User: The target is bacterial desulfoferrodoxin.

Target sequence: MADVKFWRCNHCGNLFYTIVDGGVTPQCCGEPMELLVADSVDAATEKHVPSIAWDGNHIEVNVGSVDHPMTPEHLIEWVALVADNGDVTIKHLTPEDAPHVRFCGKNLEHGTVYAYCNLHGLWKAEVSK

Starting antibody Fv, with heavy (HC) and light (LC) chains each numbered sequentially: VH: QVQLQESGPGLVKPSETLSLTCTVSGFLIEDDFWHWVRQAPGKGLEWLGVIDYKGHSAYNTPFTSRLTISVDTSKNQFSLKLSSVTAADTAVYYCARLRDEVFDHWGQGTLVTVSS VL: EIVLTQSPDFQSVTPKEKVTITCRASQSVGDDLHWYQQKPDQSPKLLIKHASELESGIPSRFSGSGSGTDFTLTINSLEAEDAATYYCQQSEEYPFTFGQGTKLEIK

Co-folded model of the target and the binder:
């Protein structure tokens, strides 16, 4: 099971994930980056926790069971599928999109879906075939 | 067997809202994904959007500000509203079921004309 | 957005000939490419799913091949009833998109 870490610079907004985790906290803008912890912000879970359904070999993800807002000031910026083998797929969203994405899950047995809200941080749900 | 049937006005005035309903029979809406596709006269097929029984929806980018798809599971129906229509919205509108990633069932289609 | 480009746009063909229609995707769609037939004044009808799987009830003269970005629909011995417009469609990601269509006419 791959544990992918997401890091954010609170100064410039850089956000990246580790391909290989060497155990050192990365730096950006002269400061340590923040490790994003899923489900750690006190906000509406029904609007942030990904809701997952299958269509054949594809995964339909809505954020959340009730639609999250999609405005320039408050949106889901991206959704990531992290498979147990470490493969990562990221779908980017804009305010013009619904908070809904589709992933290929053809070879997926188990993984984690992450959703990132620009105001309320990282959220996750497990996905299994 | 599974059947889909579009219904609604065939004529809509410019700037008004186009409203259609798809009635599903022989199958429960709760198991699949339900789509709207349109085809302007003499043109190709254009995907409009999708909804599932929980009301989760996604729309084709040009329509995000004007299109609403909704579902009524008690009536086994899903619906389309397209606001602020113009002559460019004149088309045959189809509802379709998506199962196993394919549109295996289509309604017969209904022509909606946008004209003064 | 994934653009599907079909070739040719139009073809006039003789019965019993082999017909090949191509569909090229602007990015990989794996095998999430499907083919539909549409006759005048009718709804689209599914022919081929997942690039190469023949839908139940479709004559065996239809076949599909390809993966990734390049796909082909083949009609091995064309019949008069095959006069129609053919569309490819991808289900890899939203928005779903269709090719512009290929119209076949029979001489």
């Amino acid at each position: 099971m791959a544990d992918v870490k997401f890091w954010r610079c609170n100064h410039c907004g850089n956000l990246f994930y580790t391909i290989v985790d060497g155990g050192v906290t990365p730096q950006c803008c002269g400061e340590p980056m923040e490790l994003l912890v899923a489900d750690s912000v006190d906000a509406a879970t029904e609007k942030h926790v990904p809701s997952i359904a299958w269509d054949g070999n594809h995964i339909e993800v809505n954020v959340g069971s009730v639609d999250h807002p999609m405005t320039p000031e408050h949106l889901i910026e991206w959704v990531a599928l992290v498979a147990d083998n470490g493969d990562v797929t990221i779908k980017h969203l804009t305010p013009e999109d619904a908070p809904h994405v589709r992933f290929c899950g053809k070879n997926l047995e188990h993984g984690t879906v992450y959703a990132y809200c620009n105001l309320h941080g990282l959220w996750k749900a497990e996905v299994s075939k | 067997q599974v059947q889909l049937q579009e219904s609604g006005p065939g004529l809509v005035k410019p700037s008004e809202t186009l409203s259609l309903t798809c009635t599903v029979s022989g199958f429960l809406i709760e198991d699949d994904f339900w789509h709207w596709v349109r085809q302007a006269p003499g043109k190709g097929l254009e995907w409009l959007g999708v909804i599932d029984y929980k009301g989760h929806s996604a729309y084709n980018t040009p329509f995000t500000s004007r299109l609403t798809i909704s579902v009524d599971t008690s009536k086994n129906q899903f619906s389309l509203k397209l606001s602020s229509v113009t002559a460019a919205d004149t088309a045959v509108y189809y509802c379709a079921r998506l199962r196993d990633e394919v549109f295996d069932h289509w309604g017969q289609g209904t022509l909606v004309t946008v004209s003064s | 957005e994934i653009v599907l480009t079909q070739s040719p746009d139009f073809q006039s063909v003789t019965p019993k000939e082999k017909v090949t229609i191509t569909c090229r995707a602007s990015q990989s769609v794996g095998d999430d490419l499907h083919w539909y037939q549409q006759k005048p004044d009718q709804s689209p009808k599914l022919l081929i799913k997942h690039a190469s799987e023949l839908e139940s009830g479709i004559p065996s003269r239809f076949s599909g091949s390809g993966s990734g970005t390049d796909f082909t629909l083949t009609i091995n011995s064309l019949e008069a009833e095959d006069a129609a417009t053919y569309y490819c469609q991808q289900s890899e990601e939203y928005p779903f998109t269709f090719g512009q269509g290929t119209k076949l006419e029979i001489k």

Expert: Every structure and outcome here reflects a computed view of the interface, not a laboratory measurement.

User: Is the HC H56Y + LC F96W variant predicted to lose affinity for the target?

Expert: Yes, much of the predicted affinity is lost. In the starting design, HC H56 in CDR-H2 rests against target N62 and S65 and hydrogen-bonds to the S65 backbone, while LC F96 in CDR-L3 lies against target R102. The variant has no reliable placement on the target. Either larger ring might crowd its site, but their effects cannot be separated. The starting design remains the parent.

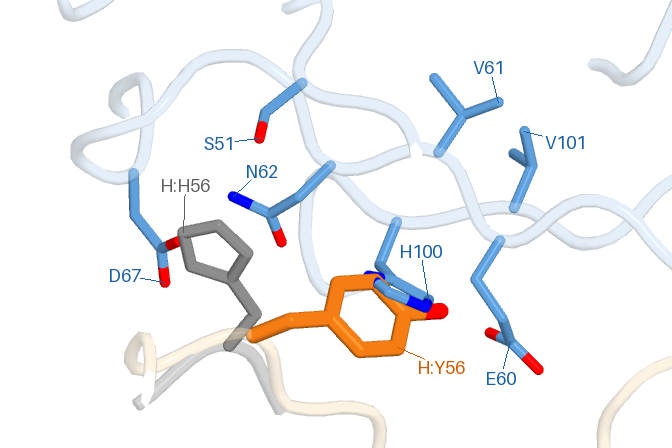
HC H56Y is overlaid on the parent's pose near target N62, D67 and H100, with the old side chain gray, the new one orange and target residues blue. Here and below, any dashes link polar atoms that lie close in one sampled model; the text goes by what most predictions agree on, which may be fewer bonds.

User: Is modelled binding diminished in the HC H56L + HC D100L + LC Y94F variant?

Expert: Yes, it is greatly diminished in the prediction. The parent's HC D100, in CDR-H3, hydrogen-bonds through its backbone to target D55. LC Y94, in CDR-L3, hydrogen-bonds to target E60 and packs against E60, H100 and R102. Phenylalanine lacks tyrosine's hydroxyl, and leucine lacks the polar ring of HC H56, so lost hydrogen bonds are a plausible cause, though no dependable pose emerges to confirm it. The parent stays.

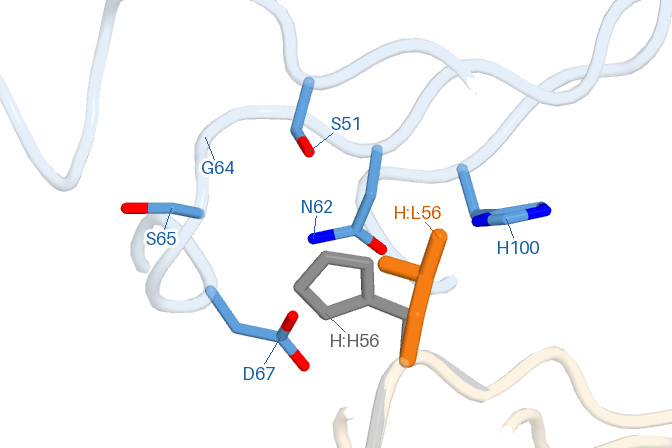
HC H56L is superimposed on the parent's pose beside target N62 and S65.

User: Which direction does predicted binding move with LC S91Y?

Expert: Predicted binding moves steeply downward. LC S91, in CDR-L3, hydrogen-bonds to target R102 through its backbone, which tyrosine could also do, so that contact does not explain the drop. The new geometry is uncertain; perhaps the ring fits poorly among this parent's side chains. The variant is set aside.

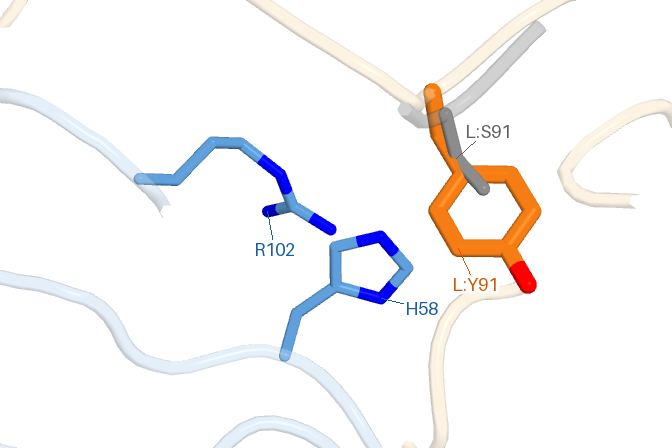
LC S91Y appears with target H58 and R102.

User: Does the HC K54N + LC F96D variant lose computed affinity?

Expert: Yes, the computed loss is large, and the parent is kept. HC K54, in CDR-H2, only grazes target S51, whereas LC F96 sits against target R102. Aspartate might seem a natural partner for arginine, yet no convincing complex forms. Replacing a ring with a charge where the antibody chains meet is probably costly, although HC K54N may contribute.

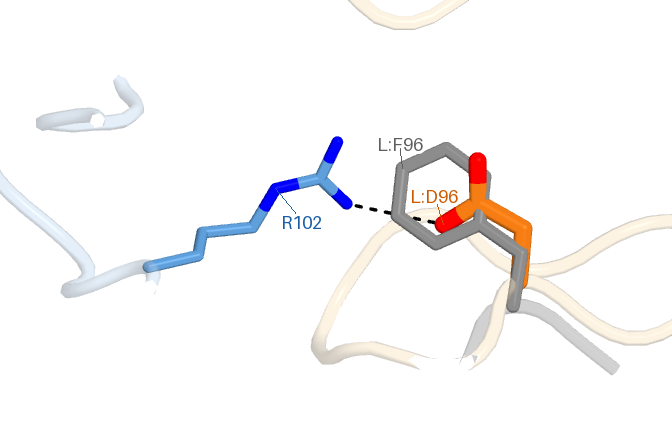
LC F96D is drawn beside target R102.

User: Is binding expected to diminish in the HC F33I + HC S57I variant?

Expert: Yes, it is expected to diminish severely. HC F33, in CDR-H1, packs against target W54, D55 and E60, and HC S57, in CDR-H2, brushes target N62, A98 and H100. Isoleucine branches close to the backbone and may fit awkwardly at either site, but the variant's contacts are too uncertain to say which. Neither substitution is kept.

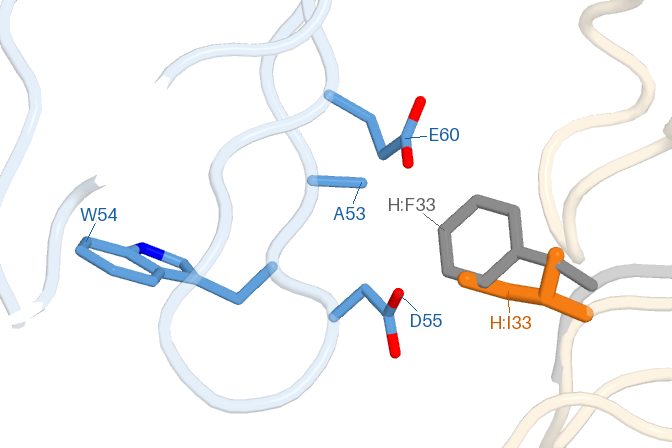
HC F33I is shown with target W54, D55 and E60.

User: Which way does modelled binding move with HC D100N + HC E101D?

Expert: Modelled binding moves upward, and this variant becomes the parent. Both CDR-H3 positions keep their backbone hydrogen bonds to target D55. HC D101 also retains the glutamate's salt bridge to target R102 and its packing against H58. It gives up packing on target D55 and hydrogen bonds to H58 and the N57 backbone, and its charge sits near the similarly negative D55. LC E92 loses a hydrogen bond to target H58 too.

These contacts do not explain the gain. Neutralizing HC position 100 may ease repulsion from target D55, but neither substitution is tested alone.

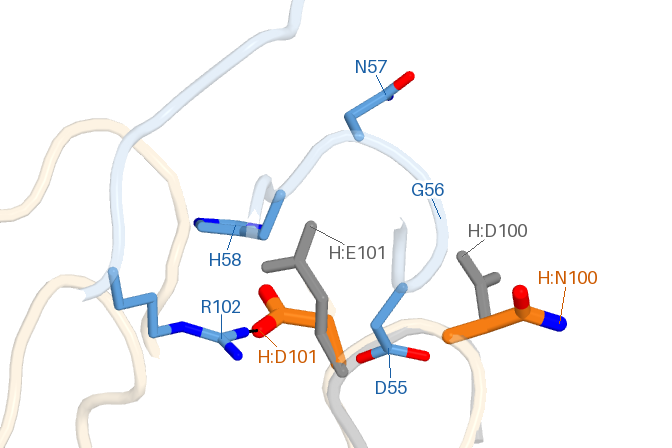
HC D100N + HC E101D appears with target D55, N57, H58 and R102.

User: Is the HC H56A + HC N100R + HC D101I variant predicted to lose affinity?

Expert: Yes, predicted affinity falls sharply, leaving the parent in place. Alanine removes the ring that meets target N62 and S65, isoleucine cannot form the salt bridge to target R102, and arginine adds bulk where the backbone bonds to target D55. Any of these could matter, and there is no trustworthy pose to distinguish them.

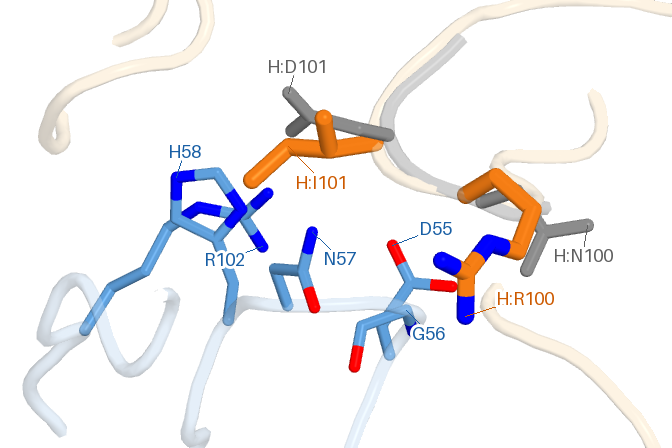
HC N100R + HC D101I is laid over the parent's pose near target D55, H58 and R102.

User: Is computed binding diminished with HC H56S alone?

Expert: Yes, computed binding is heavily diminished, so histidine stays. The antibody no longer settles into a clear position. Serine can form hydrogen bonds, but is probably too short to reproduce both histidine's bond to the target S65 backbone and its packing against N62 and S65. Polarity alone seems insufficient here.

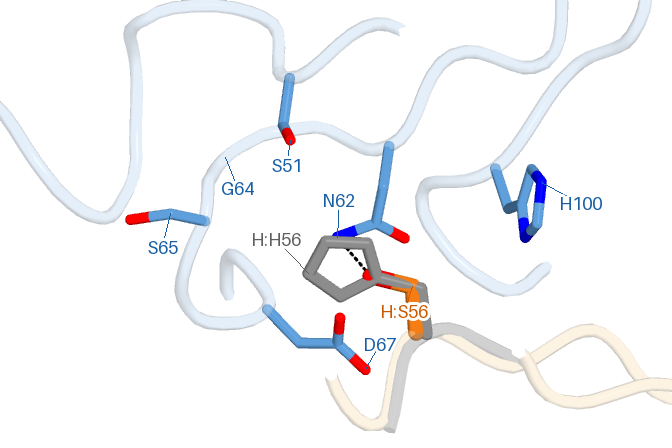
HC H56S is pictured near target N62, G64 and S65.

User: Which direction does predicted binding take with HC L98Y + HC D101E + LC F96T?

Expert: Downward, by a wide predicted margin, and the parent stands. HC L98, in CDR-H3, lightly touches target D55 and R102. HC D101E restores a glutamate that pairs with target R102 in the starting design. Suspicion therefore falls more on the bulky tyrosine or on losing the LC F96 ring against that arginine, though the new contacts are unresolved.

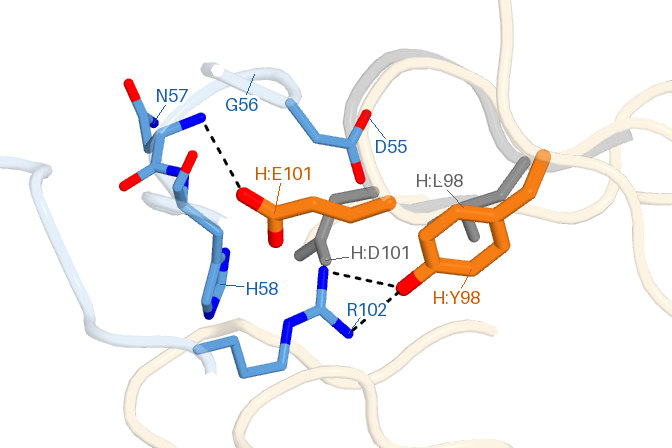
HC L98Y + HC D101E is shown with target D55, H58 and R102.

User: Does the LC E92D variant lose modelled affinity?

Expert: No, it gains modelled affinity and becomes the parent. LC E92, in CDR-L3, only skims target R102, and the aspartate skims both H58 and R102. The clearer changes are nearby: HC D101 gains a hydrogen bond to target H58, and LC D32 regains packing against it. Shortening the side chain while keeping its charge may let these neighbours settle around the histidine.

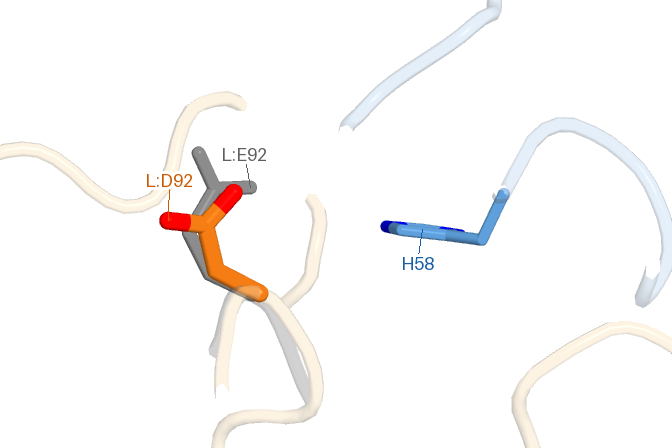
LC E92D is drawn with target H58.

User: Is predicted binding diminished in the HC H56T + LC Y94Q variant?

Expert: Yes, predicted binding is much weaker, and no well-defined complex emerges. Both substitutions exchange a ring for a nonaromatic polar group. That probably sacrifices packing, against target N62 and S65 for HC H56 and against target E60, H100 and R102 for LC Y94, in unknown shares. The parent is unchanged.

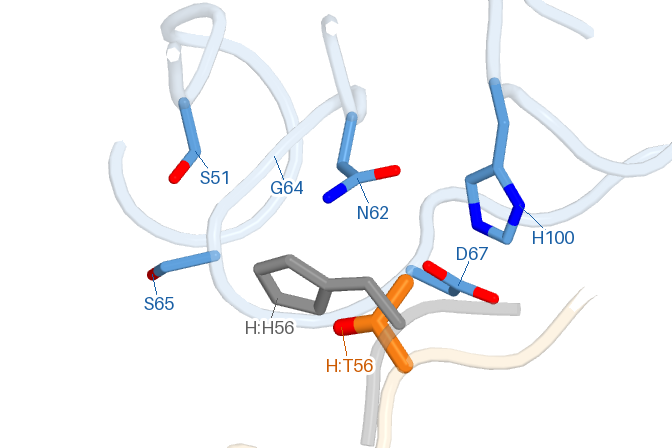
HC H56T appears beside target N62 and S65.

User: Which way does computed binding move with LC F96Y?

Expert: Computed binding moves far downward, so phenylalanine is retained. Tyrosine keeps the ring that meets target R102 and adds only a hydroxyl, yet the variant cannot be placed with confidence. The site may be too tight for that group or offer it no hydrogen-bond partner.

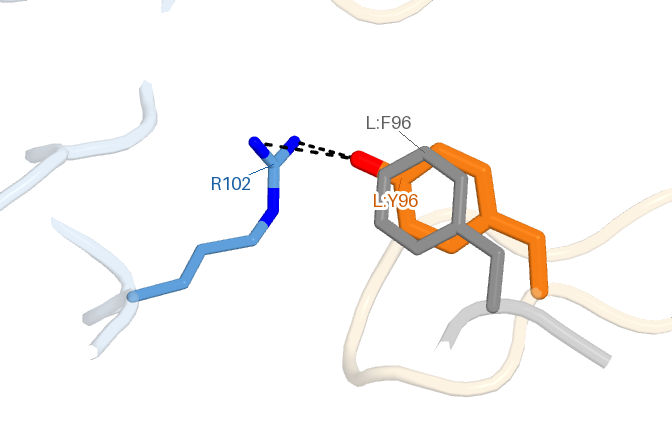
LC F96Y is pictured with target R102.

User: Is the HC F33L + HC F103L + LC S91Y variant expected to lose affinity?

Expert: No, it is expected to gain affinity, and all three substitutions enter the parent. HC L33 preserves phenylalanine's packing against target D55 and E60. HC position 103, in CDR-H3, has no persistent target contact before or after. LC Y91 keeps the backbone hydrogen bond to target R102 and adds packing against H58. Elsewhere, HC D101 picks up contact with target G56 and a hydrogen bond to the N57 backbone, and framework HC T64 regains packing against target E96.

LC S91Y alone does badly in the starting design, so context matters. The smaller leucines might make room for it, or the substitutions already adopted might help; no single change can take the credit.

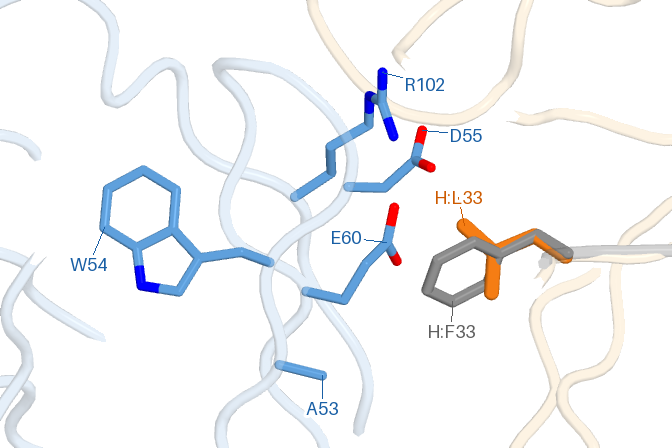
HC F33L is shown near target W54, D55 and E60.

User: Is modelled binding diminished in the LC D32E + LC F96K variant?

Expert: Yes, modelled binding drops drastically, and the parent holds. LC D32, in CDR-L1, hydrogen-bonds to target H58 and packs against it, a fit that a longer glutamate could disturb. Lysine replaces the ring beside target R102 with a potentially repelling positive charge. Without a credible pose, both explanations remain inferences.

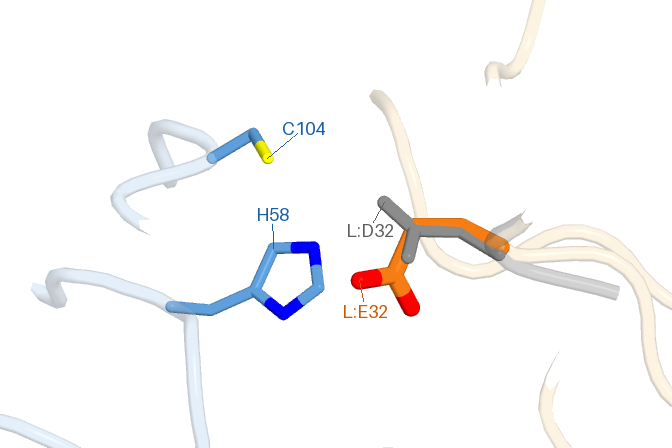
LC D32E is overlaid on the parent's pose with target H58 and C104.

User: Which direction does predicted binding move with LC Y94S?

Expert: Strongly downward in the prediction, so tyrosine stays. The variant's placement is unclear, but serine probably can neither reach target E60 for the hydrogen bond nor cover E60, H100 and R102 as the ring does. This single substitution shows that the position matters in its own right.

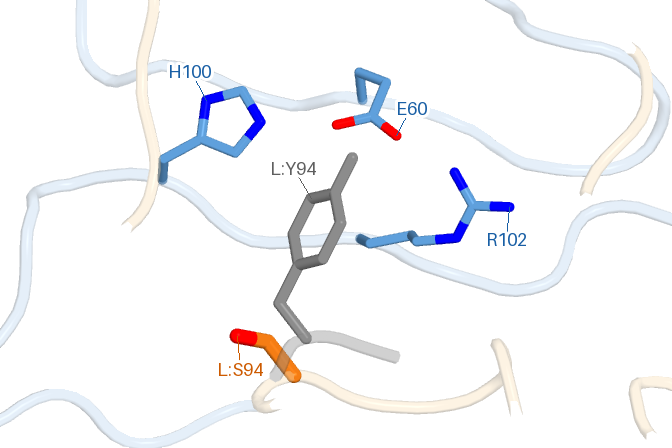
LC Y94S is superimposed on the parent's pose near target E60, H100 and R102.

User: Does the HC Y53H + HC G55A + LC S52T variant lose computed affinity?

Expert: No, computed affinity is roughly preserved. The two HC positions lie in CDR-H2 and the LC position in CDR-L2, and none engages the target consistently with either side chain, which likely explains the tolerance. With no clear gain, the parent is kept.

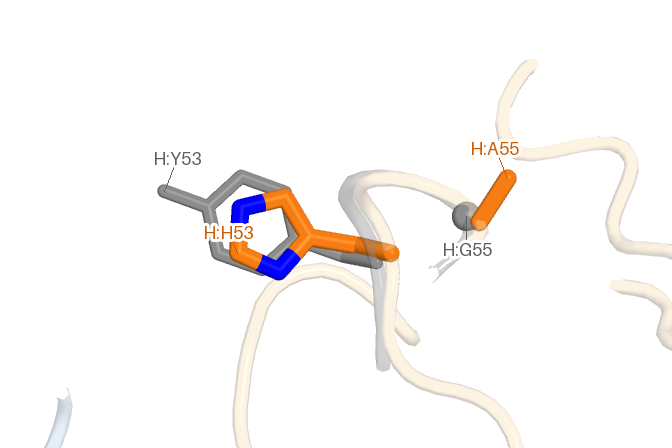
HC Y53H + HC G55A is shown with no target residue close enough to draw.

User: Which design is best overall?

Expert: The one carrying HC F33L + HC D100N + HC E101D + HC F103L + LC S91Y + LC E92D. It is predicted to bind far better than the start, with a confidently modelled interface.

Final sequence: VH: QVQLQESGPGLVKPSETLSLTCTVSGFLIEDDLWHWVRQAPGKGLEWLGVIDYKGHSAYNTPFTSRLTISVDTSKNQFSLKLSSVTAADTAVYYCARLRNDVLDHWGQGTLVTVSS VL: EIVLTQSPDFQSVTPKEKVTITCRASQSVGDDLHWYQQKPDQSPKLLIKHASELESGIPSRFSGSGSGTDFTLTINSLEAEDAATYYCQQYDEYPFTFGQGTKLEIK

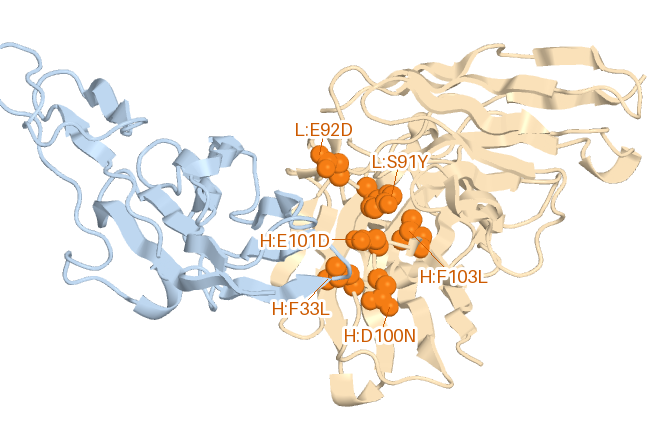
The whole final complex has the target in pale blue, the binder in pale orange and side chains that differ from the start as orange spheres.

User: What does this target want from a binder?

Expert: The predictions favor surrounding target H58 and R102 with short acids and aromatic rings. HC D101 supplies the salt bridge to the arginine and, with LC D32, hydrogen-bonds to the histidine, while aspartate at LC 92 seems to help indirectly. Phenylalanine is preferred at LC 96 and tyrosine at LC 94, which also bonds to target E60. Tyrosine at LC 91 adds packing, but is favored only alongside other substitutions.

Histidine at HC 56 suits target N62 and S65. Near target D55, the favored design has leucine at HC 33, where phenylalanine also packs, and neutral asparagine at HC 100. It also keeps salt bridges from LC D31 to target K106 and LC E93 to target K91, plus contacts from HC A58 to target H100 and HC T64 to target E96, though no variant tests these.

The predictions argue most directly against serine at HC 56 or LC 94 and tyrosine at LC 96. Every other replacement tried at those three positions also fares badly, though always in combination, so they are best left intact.